Designing a minibinder for Leptonema ribonuclease H

Our target was ribonuclease H from Leptonema, with this sequence: MEFYLFCDGASRGNPGPAACAAIIYKNSPDSDALLRLGKVLGTATNNVAEYQGLILGLEGLLDHLAKDGVAPASVSLHIRMDSELIIRQLTGQYKVKHEAMKPLFARAKGMLSQFAAVRPEHVRREFNKEADQLANRHLDGLA

The starting design was a minibinder of 68 residues: MTFIVQQNEVDPGTWDVYDQDGNDYAVAPDRATAKAIARALAARYPDYYLDERDESGDNVTLHILRPR

Structure prediction before any mutation:
């Protein structure tokens, strides 16, 4: 059983007013979205906001699986982000250096350890547009 | 070898230059200065291919890759 998680964050000012979003697909990223999640974060940097989008998506997926009685250990998860920094931290290619990132990384890794397989992939911005737009709509929707 | 330019989360007016293993190289007063320092560090690898990825206004990474 496969799921695809696209996530992103936005910050106006970096740091500044921020939001994050996650979009989850079952089986194929070309299907209709299973979940579209977003939330406002208060003040954050771009990198923090992007990690929060990953966390929001992981929490939302785990909650969905629990409600459907599906064990995460039966799930292969594809993670798609336009942040090379975060993807390479998740794959272990980069050490997490900044103190603000470390607790977010640890929380994400804790949730990821529950899945049968995890495939983080860096994608170009044009292939993550829906998550980007959803995050920005949450920032704009405050207005 | 990868050099990473990242905005300091606690003092956002400053920019850190570090590598993929977390070793520190510099703290710069702006992004352009941090990027110039990272390029100077990367120039010490003249026999390697340099792949620079610059996320407008955000992180910069300089990948030093073996020649093909």
């Amino acid at each position: 059983m496969e799921f695809y998680l696209f996530c992103d964050g936005a910050s106006r000012g970096n740091p500044g007013p921020a939001a994050c979003a996650a979009i989850i697909y079952k089986n194929s990223p070309d299907s209709d979205a299973l979940l579209r999640l977003g939330k406002v974060l208060g003040t954050a940097t771009n990198n923090v906001a992007e990690y929060q989008g990953l966390i929001l998506g992981l929490e939302g997926l785990l909650d969905h699986l629990a409600k459907d009685g599906v064990a995460p250990a039966s799930v292969s998860l594809h993670i798609r982000m336009d942040s090379e920094l975060i993807i390479r931290q998740l794959t272990g290619q980069y050490k997490v250096k900044h103190e603000a990132m470390k607790p977010l990384f640890a929380r994400a890794k804790g949730m990821l350890s529950q899945f049968a397989a995890v495939r983080p992939e860096h994608v170009r911005r044009e292939f993550n547009k829906e998550a980007d737009q959803l995050a920005n709509r949450h920032l704009d929707g405050l207005a | 070898m990868t050099f990473i330019v990242q905005q300091n989360e606690v003092d956002p007016g400053t920019w850190d230059v570090y590598d993929q293993d977390g070793n520190d190289y510099a703290v710069a007063p702006d992004r352009a200065t941090a990027k110039a320092i990272a390029r100077a560090l990367a120039a010490r690898y003249p026999d390697y291919y340099l792949d620079e990825r610059d996320e407008s206004g955000d992180n910069v990474t300089l990948h030093i890759l073996r020649p093909r």

All the structures and binding outcomes here were predicted by computer, and none was measured.

The first variant was D16H, in the binder's second strand, where the aspartate lay against the target's H98 and hydrogen-bonded to it. The predicted outcome for binding was a steep decline, so the starting design remained our baseline. The variant could not be placed reliably on the target. A compact carboxylate probably suited H98 better than another histidine ring did.

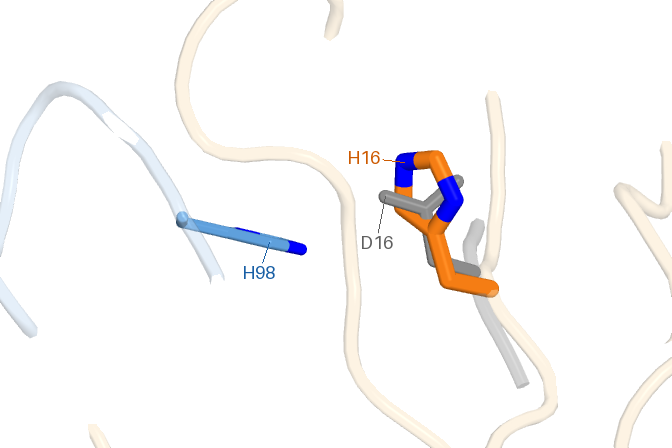
D16H beside the target's H98, with the old side chain in gray, the new one in orange and the target in blue. Only one of the repeated predictions is pictured each time, with dashes for its possible hydrogen bonds; the text counts only contacts that most of the models share.

Next came D24E, which lengthened a binder loop residue that formed a salt bridge with the target's K97. From what the model said, this likely enhanced binding, and it became the baseline. The glutamate kept the bridge, perhaps reaching the lysine more comfortably. Elsewhere, the binder's E9 traded its hydrogen bond to the target's T45 for contacts with V48 and H98.

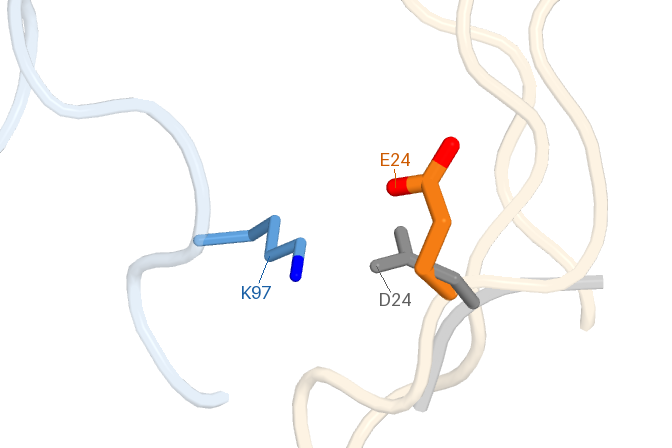
D24E beside the target's K97.

Y18F+Q20D changed a binder tyrosine that rested on the target's K97, and a loop glutamine that touched Y94 and paired backbones with K95. In the prediction, this appeared to compromise binding severely, and it was dropped. No trustworthy complex emerged, so the missing hydroxyl, the shorter and newly charged loop residue, or both could have been responsible.

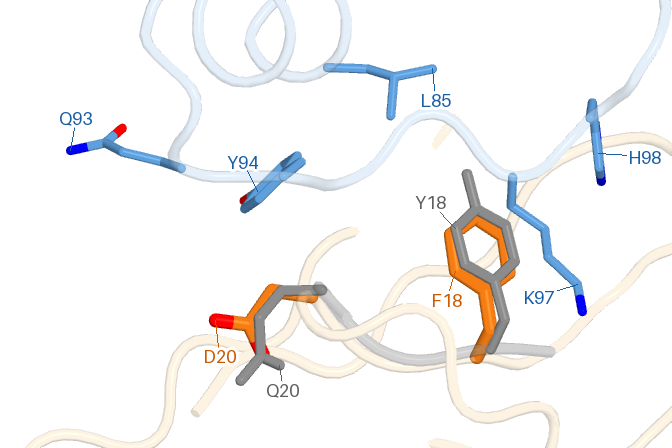
Y18F+Q20D with the target's Y94, K97 and H98.

R53Y+E55L removed two charges from the binder. R53, in the fourth strand, formed a salt bridge with the target's E84 while sitting near the positive R88, and E55, in the following loop, grazed the target's D82 and E84. The computed outcome was a decline in binding, and the baseline stood. The tyrosine leaned on E84 and the leucine reached the target's L85, but that packing may not have repaid the lost salt bridge.

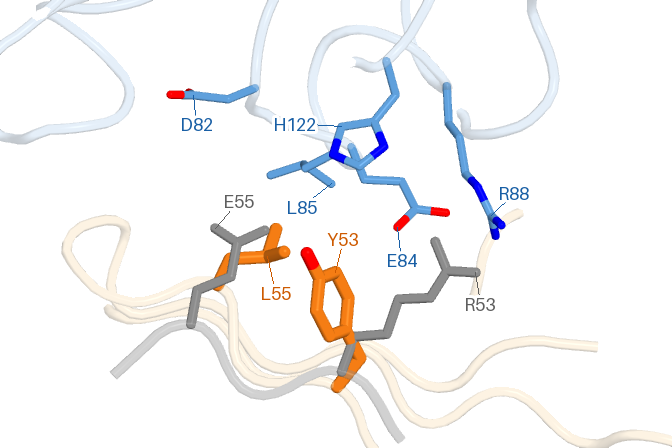
R53Y+E55L with the target's D82, E84, L85 and R88.

E55Q alone neutralized that same binder glutamate at the edge of the target's D82 and E84. The model said it likely diminished binding, so it was set aside. The glutamine only brushed the target's D82 and R125, and the binder's E9 came away from V48. We might have expected that removing an acid near other acids would help, and the contacts did not explain why it hurt.

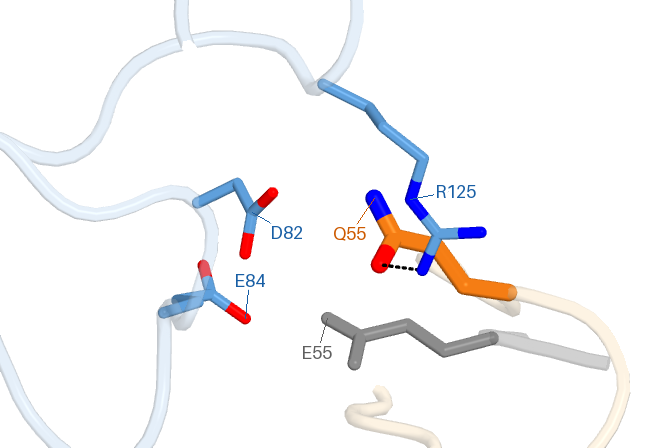
E55Q with the target's D82, E84 and R125.

I4P+Q6V took us to the binder's first strand. There I4 sat against the target's Y94, while Q6 touched L85 and hydrogen-bonded to H98. This pair appeared to weaken predicted binding greatly and was not kept. The model found no dependable placement. Proline lacks the backbone hydrogen that strands use for pairing, and valine has no side chain amide, so either edit could have done harm.

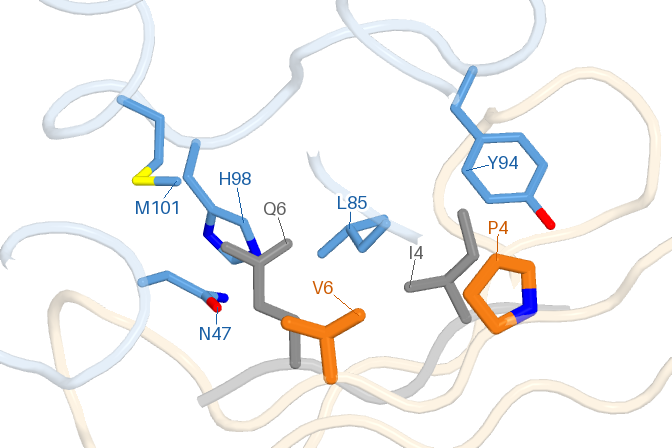
I4P+Q6V with the target's L85, Y94 and H98.

Q6M+E55Q put methionine in place of the binder glutamine beside the target's L85 and H98, and again neutralized the glutamate near D82 and E84. The predicted outcome was an improvement, and both edits joined D24E in the baseline. M6 settled against the target's H98 and M101, and Q55 hydrogen-bonded to the backbone of E84. The binder's T2, S56 and V60 also gained contacts, with the target's Y94, R125 and L85 respectively. Since E55Q alone had lost ground, Q6M made the difference here, probably because a flexible, nonpolar chain suited this partly hydrophobic patch. Whether Q55 helped once methionine was present remained open.

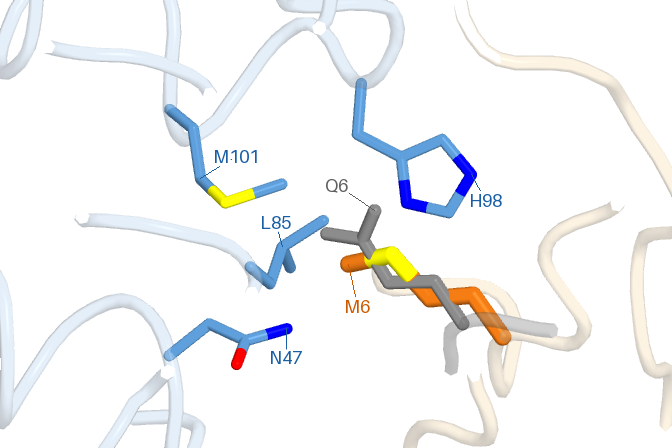
Q6M with the target's L85, H98 and M101.

N59T altered a binder loop asparagine that, in this baseline, lay against the target's N14. According to the model, it likely diminished binding sharply, and N59 stayed. There was no reliable complex to inspect. Asparagine can adopt turn conformations that the branched threonine tolerates poorly, so the loop's shape may have suffered.

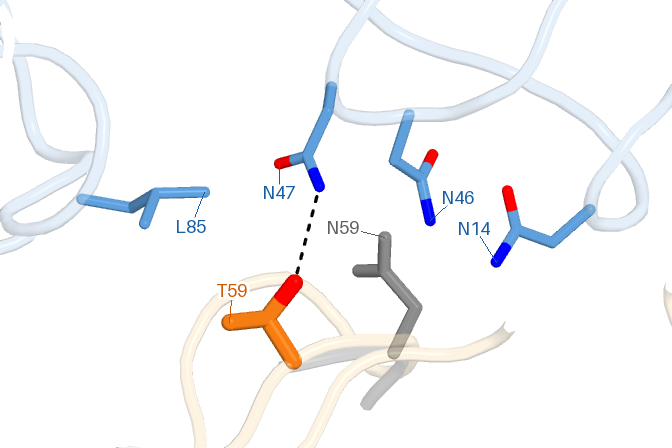
N59T with the target's N14, N46, N47 and L85.

Y18H put a smaller, more polar ring in the binder's second strand, where tyrosine rested on the target's K97. Computed binding appeared to suffer badly, and the tyrosine was retained. Yet the histidine still touched K97, and the changes elsewhere were modest, such as the binder's M6 leaving the target's M101. The contacts hardly accounted for so large a loss, though the broader tyrosine may have covered the lysine's hydrocarbon stem better.

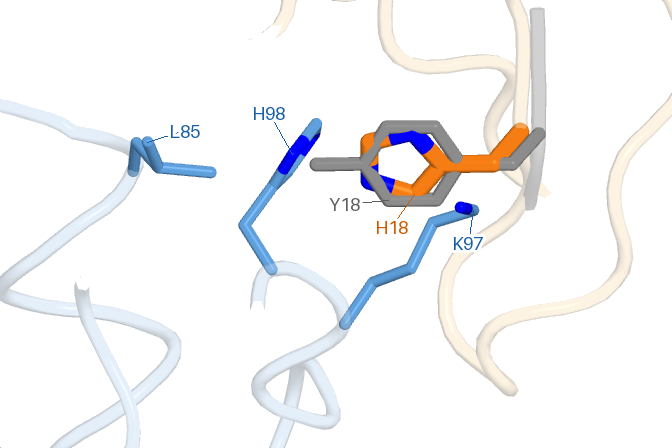
Y18H with the target's L85, K97 and H98.

M6V+V60L shortened the binder methionine that touched the target's H98 and M101, and enlarged a fifth-strand valine that touched the target's L85. The outcome was a large drop in modelled binding, and neither edit was carried forward. V6 contacted L85 and H98 but not M101, while L60 found no consistent partner. Valine may have lacked the reach and leucine may have fitted poorly, but this variant could not separate the two.

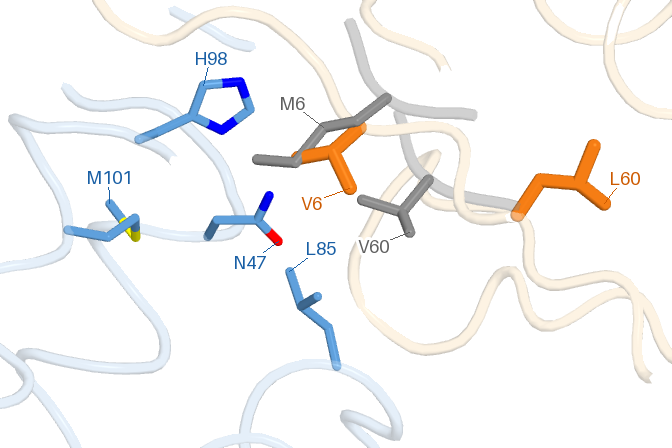
M6V+V60L with the target's L85, H98 and M101.

V10D+S56P edited two binder loops. V10 had no lasting contact with the target, whereas S56 hydrogen-bonded to the target's R125 and, through its own backbone, to N46. By the model's account, the pair likely enhanced binding, and it became the baseline. D10 lay against the target's H98 and E99 and hydrogen-bonded to the backbone of E99 and A100. Those residues begin a helix, where exposed backbone amides are natural partners for aspartate. P56 kept the bond to N46 and nestled against the target's D82, perhaps stiffening its loop as well. Either edit, or both, could have supplied the gain.

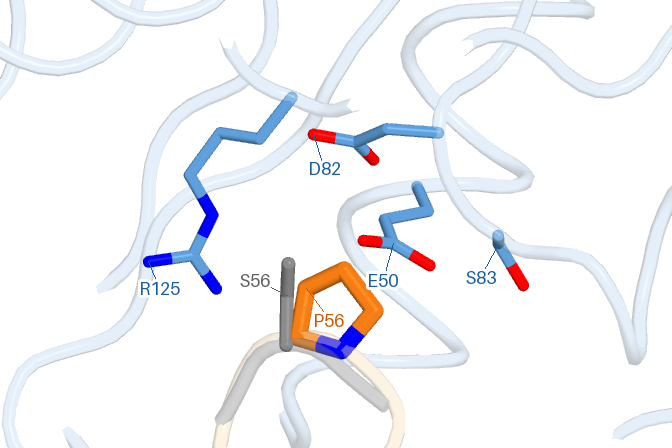
S56P with the target's E50, D82, S83 and R125.

Q55H+P56H placed neighboring histidines in that binder loop. Q55 had been hydrogen-bonding to the target's backbone at E84 and L85, and P56 had been holding N46 and D82. The edits appeared to compromise predicted binding heavily and were discarded. H56 did hydrogen-bond to the target's E50 and D82, but H55 only skimmed the surface. The binder shifted, losing contacts made by its T2, N59 and V60, which suggested that the rings did not fit the earlier arrangement.

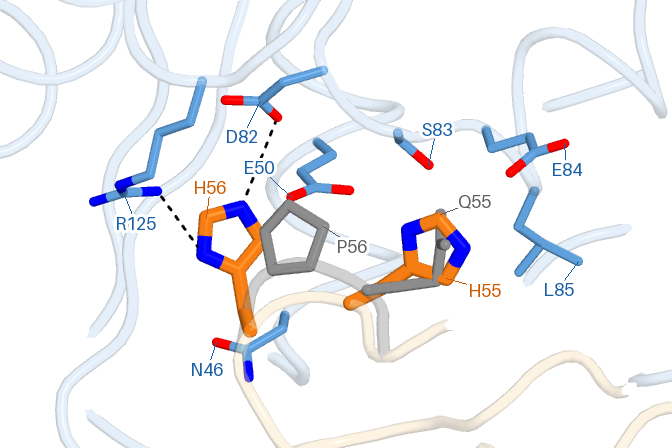
Q55H+P56H with the target's N46, E50, D82, E84 and L85.

M6F brought an aromatic ring to the binder position that now touched the target's L85, H98 and M101. The computed result was a major decline in binding, and methionine remained. The model could not settle on a bound arrangement. Being hydrophobic was apparently not enough, and a rigid ring probably could not follow this surface as methionine did.

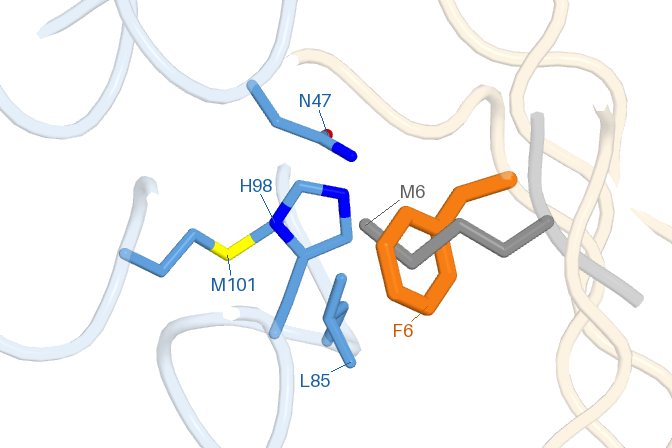
M6F with the target's L85, H98 and M101.

I4A+L62K changed two nonpolar strand residues of the binder. Both touched the target's Y94, with I4 also meeting L85 and L62 meeting E84. The model indicated that binding likely fell a long way, so the baseline held. No credible complex was produced. Alanine offered less packing surface, and lysine brought a positive charge toward the target's R88, so either might have spoiled the fit around Y94.

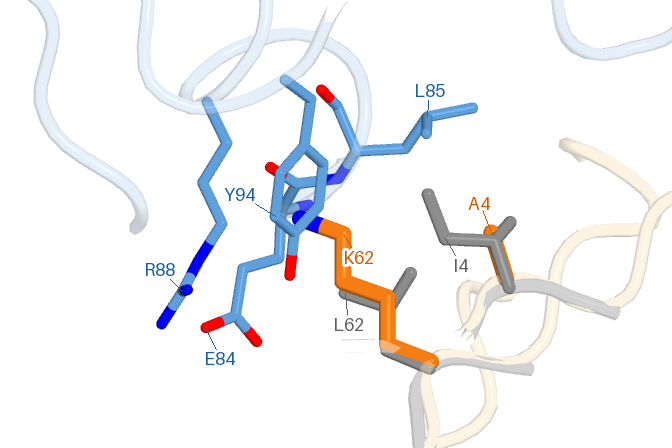
I4A+L62K with the target's E84, L85, R88 and Y94.

P56F replaced the binder proline that sat on the target's D82 and made a backbone hydrogen bond to N46. In the model, this appeared to undermine binding severely, and it was rejected. The phenylalanine made only glancing contact with the target's R125, and the binder's Q55 lost its bond to the backbone of E84. The bulky ring seemed to disturb the loop around it.

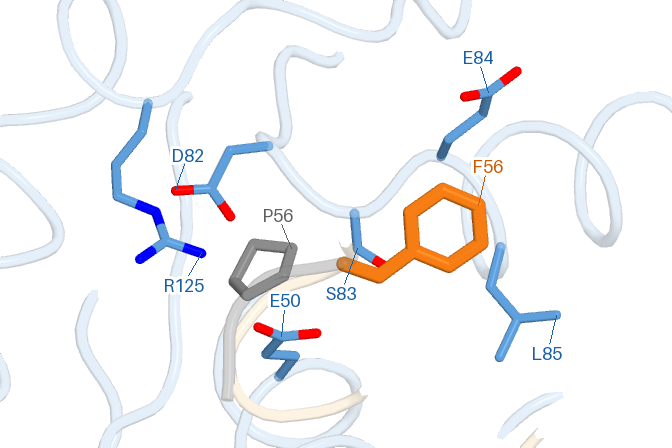
P56F with the target's D82, E84 and R125.

P56Q tried a flexible, polar side chain at the same spot beside the target's N46 and D82. The predicted outcome was another steep decline, and proline stayed. The glutamine held no stable contact, and the binder's T2, I4 and D10 lost interactions farther away. Along with the histidine and phenylalanine variants, this suggested that position 56 needed something compact, as both serine and proline were.

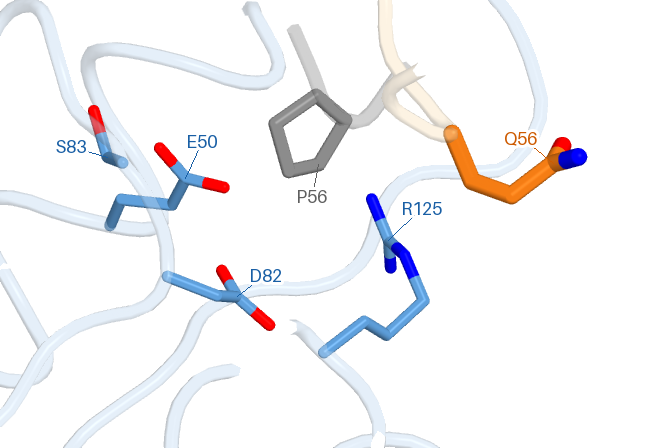
P56Q with the target's E50, D82, S83 and R125.

Q7N shortened a glutamine in the binder's first strand that hydrogen-bonded to both the backbone and the side chain of the target's N14. From what the model said, this likely had little effect on binding, and the baseline was unchanged. N7 only grazed the target's N14 and H98, and the binder's M6 slipped off M101. The bonds to N14 may therefore have been worth little, as often happens where water can replace them.

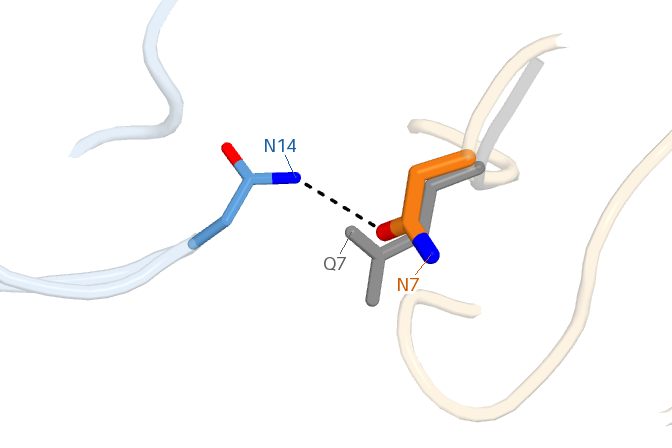
Q7N beside the target's N14.

I4L+M6D reshaped the binder isoleucine that touched the target's L85 and Y94, and put an acid where methionine met L85, H98 and M101. The pair appeared to reduce computed binding and was not adopted. L4 kept Y94 and D6 hydrogen-bonded to H98, but neither reached L85, and position 6 lost M101 too. The new polar bond probably made up for only part of the lost packing, although neither edit was tested alone.

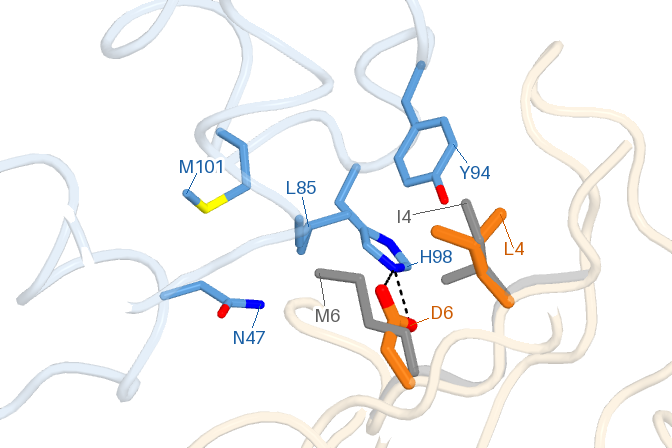
I4L+M6D with the target's L85, Y94, H98 and M101.

The best design overall thus carried Q6M+V10D+D24E+E55Q+S56P. It was predicted to bind far better than the starting design, and the model was confident in its interface.

Here is its sequence: MTFIVMQNEDDPGTWDVYDQDGNEYAVAPDRATAKAIARALAARYPDYYLDERDQPGDNVTLHILRPR

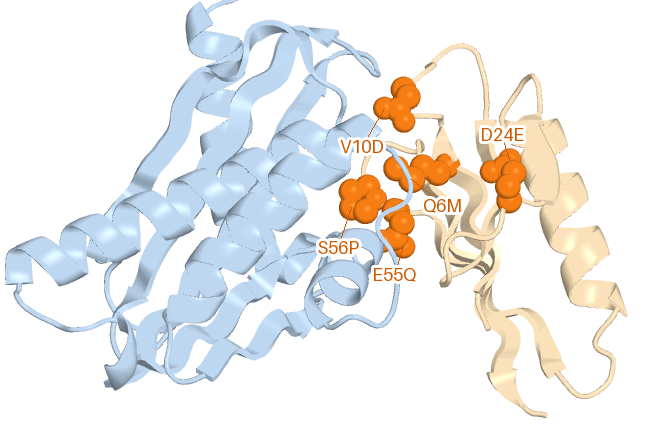
The whole final complex, with the target in pale blue, the binder in pale orange and the side chains that differ from the start as orange spheres.

So what did this target want from a binder? Over the target's L85, Y94 and M101, the predictions favored well-fitted nonpolar side chains: a flexible methionine at binder position 6, supported by I4, V60 and L62, although those three were only ever changed alongside other edits. Around the target's K97 and H98, they favored tyrosine at binder position 18, glutamate at 24 and aspartate at 16. An aspartate at binder position 10, facing the helix start at the target's E99 and A100, was part of a favorable pair.

Along the target's stretch from D82 to L85, the predictions favored a binder loop with a compact residue at 56 and asparagine retained at 59. The best design also kept the binder's R53 bridged to the target's E84, and had Q55 bonding to the target's backbone, though that glutamine was accepted only together with M6. The binder's Q7 tolerated shortening. What the predictions advised against was histidine at 16 or 18, phenylalanine at 6, threonine at 59, larger side chains at 56, and combinations that gave up nonpolar packing along the binder's first strand.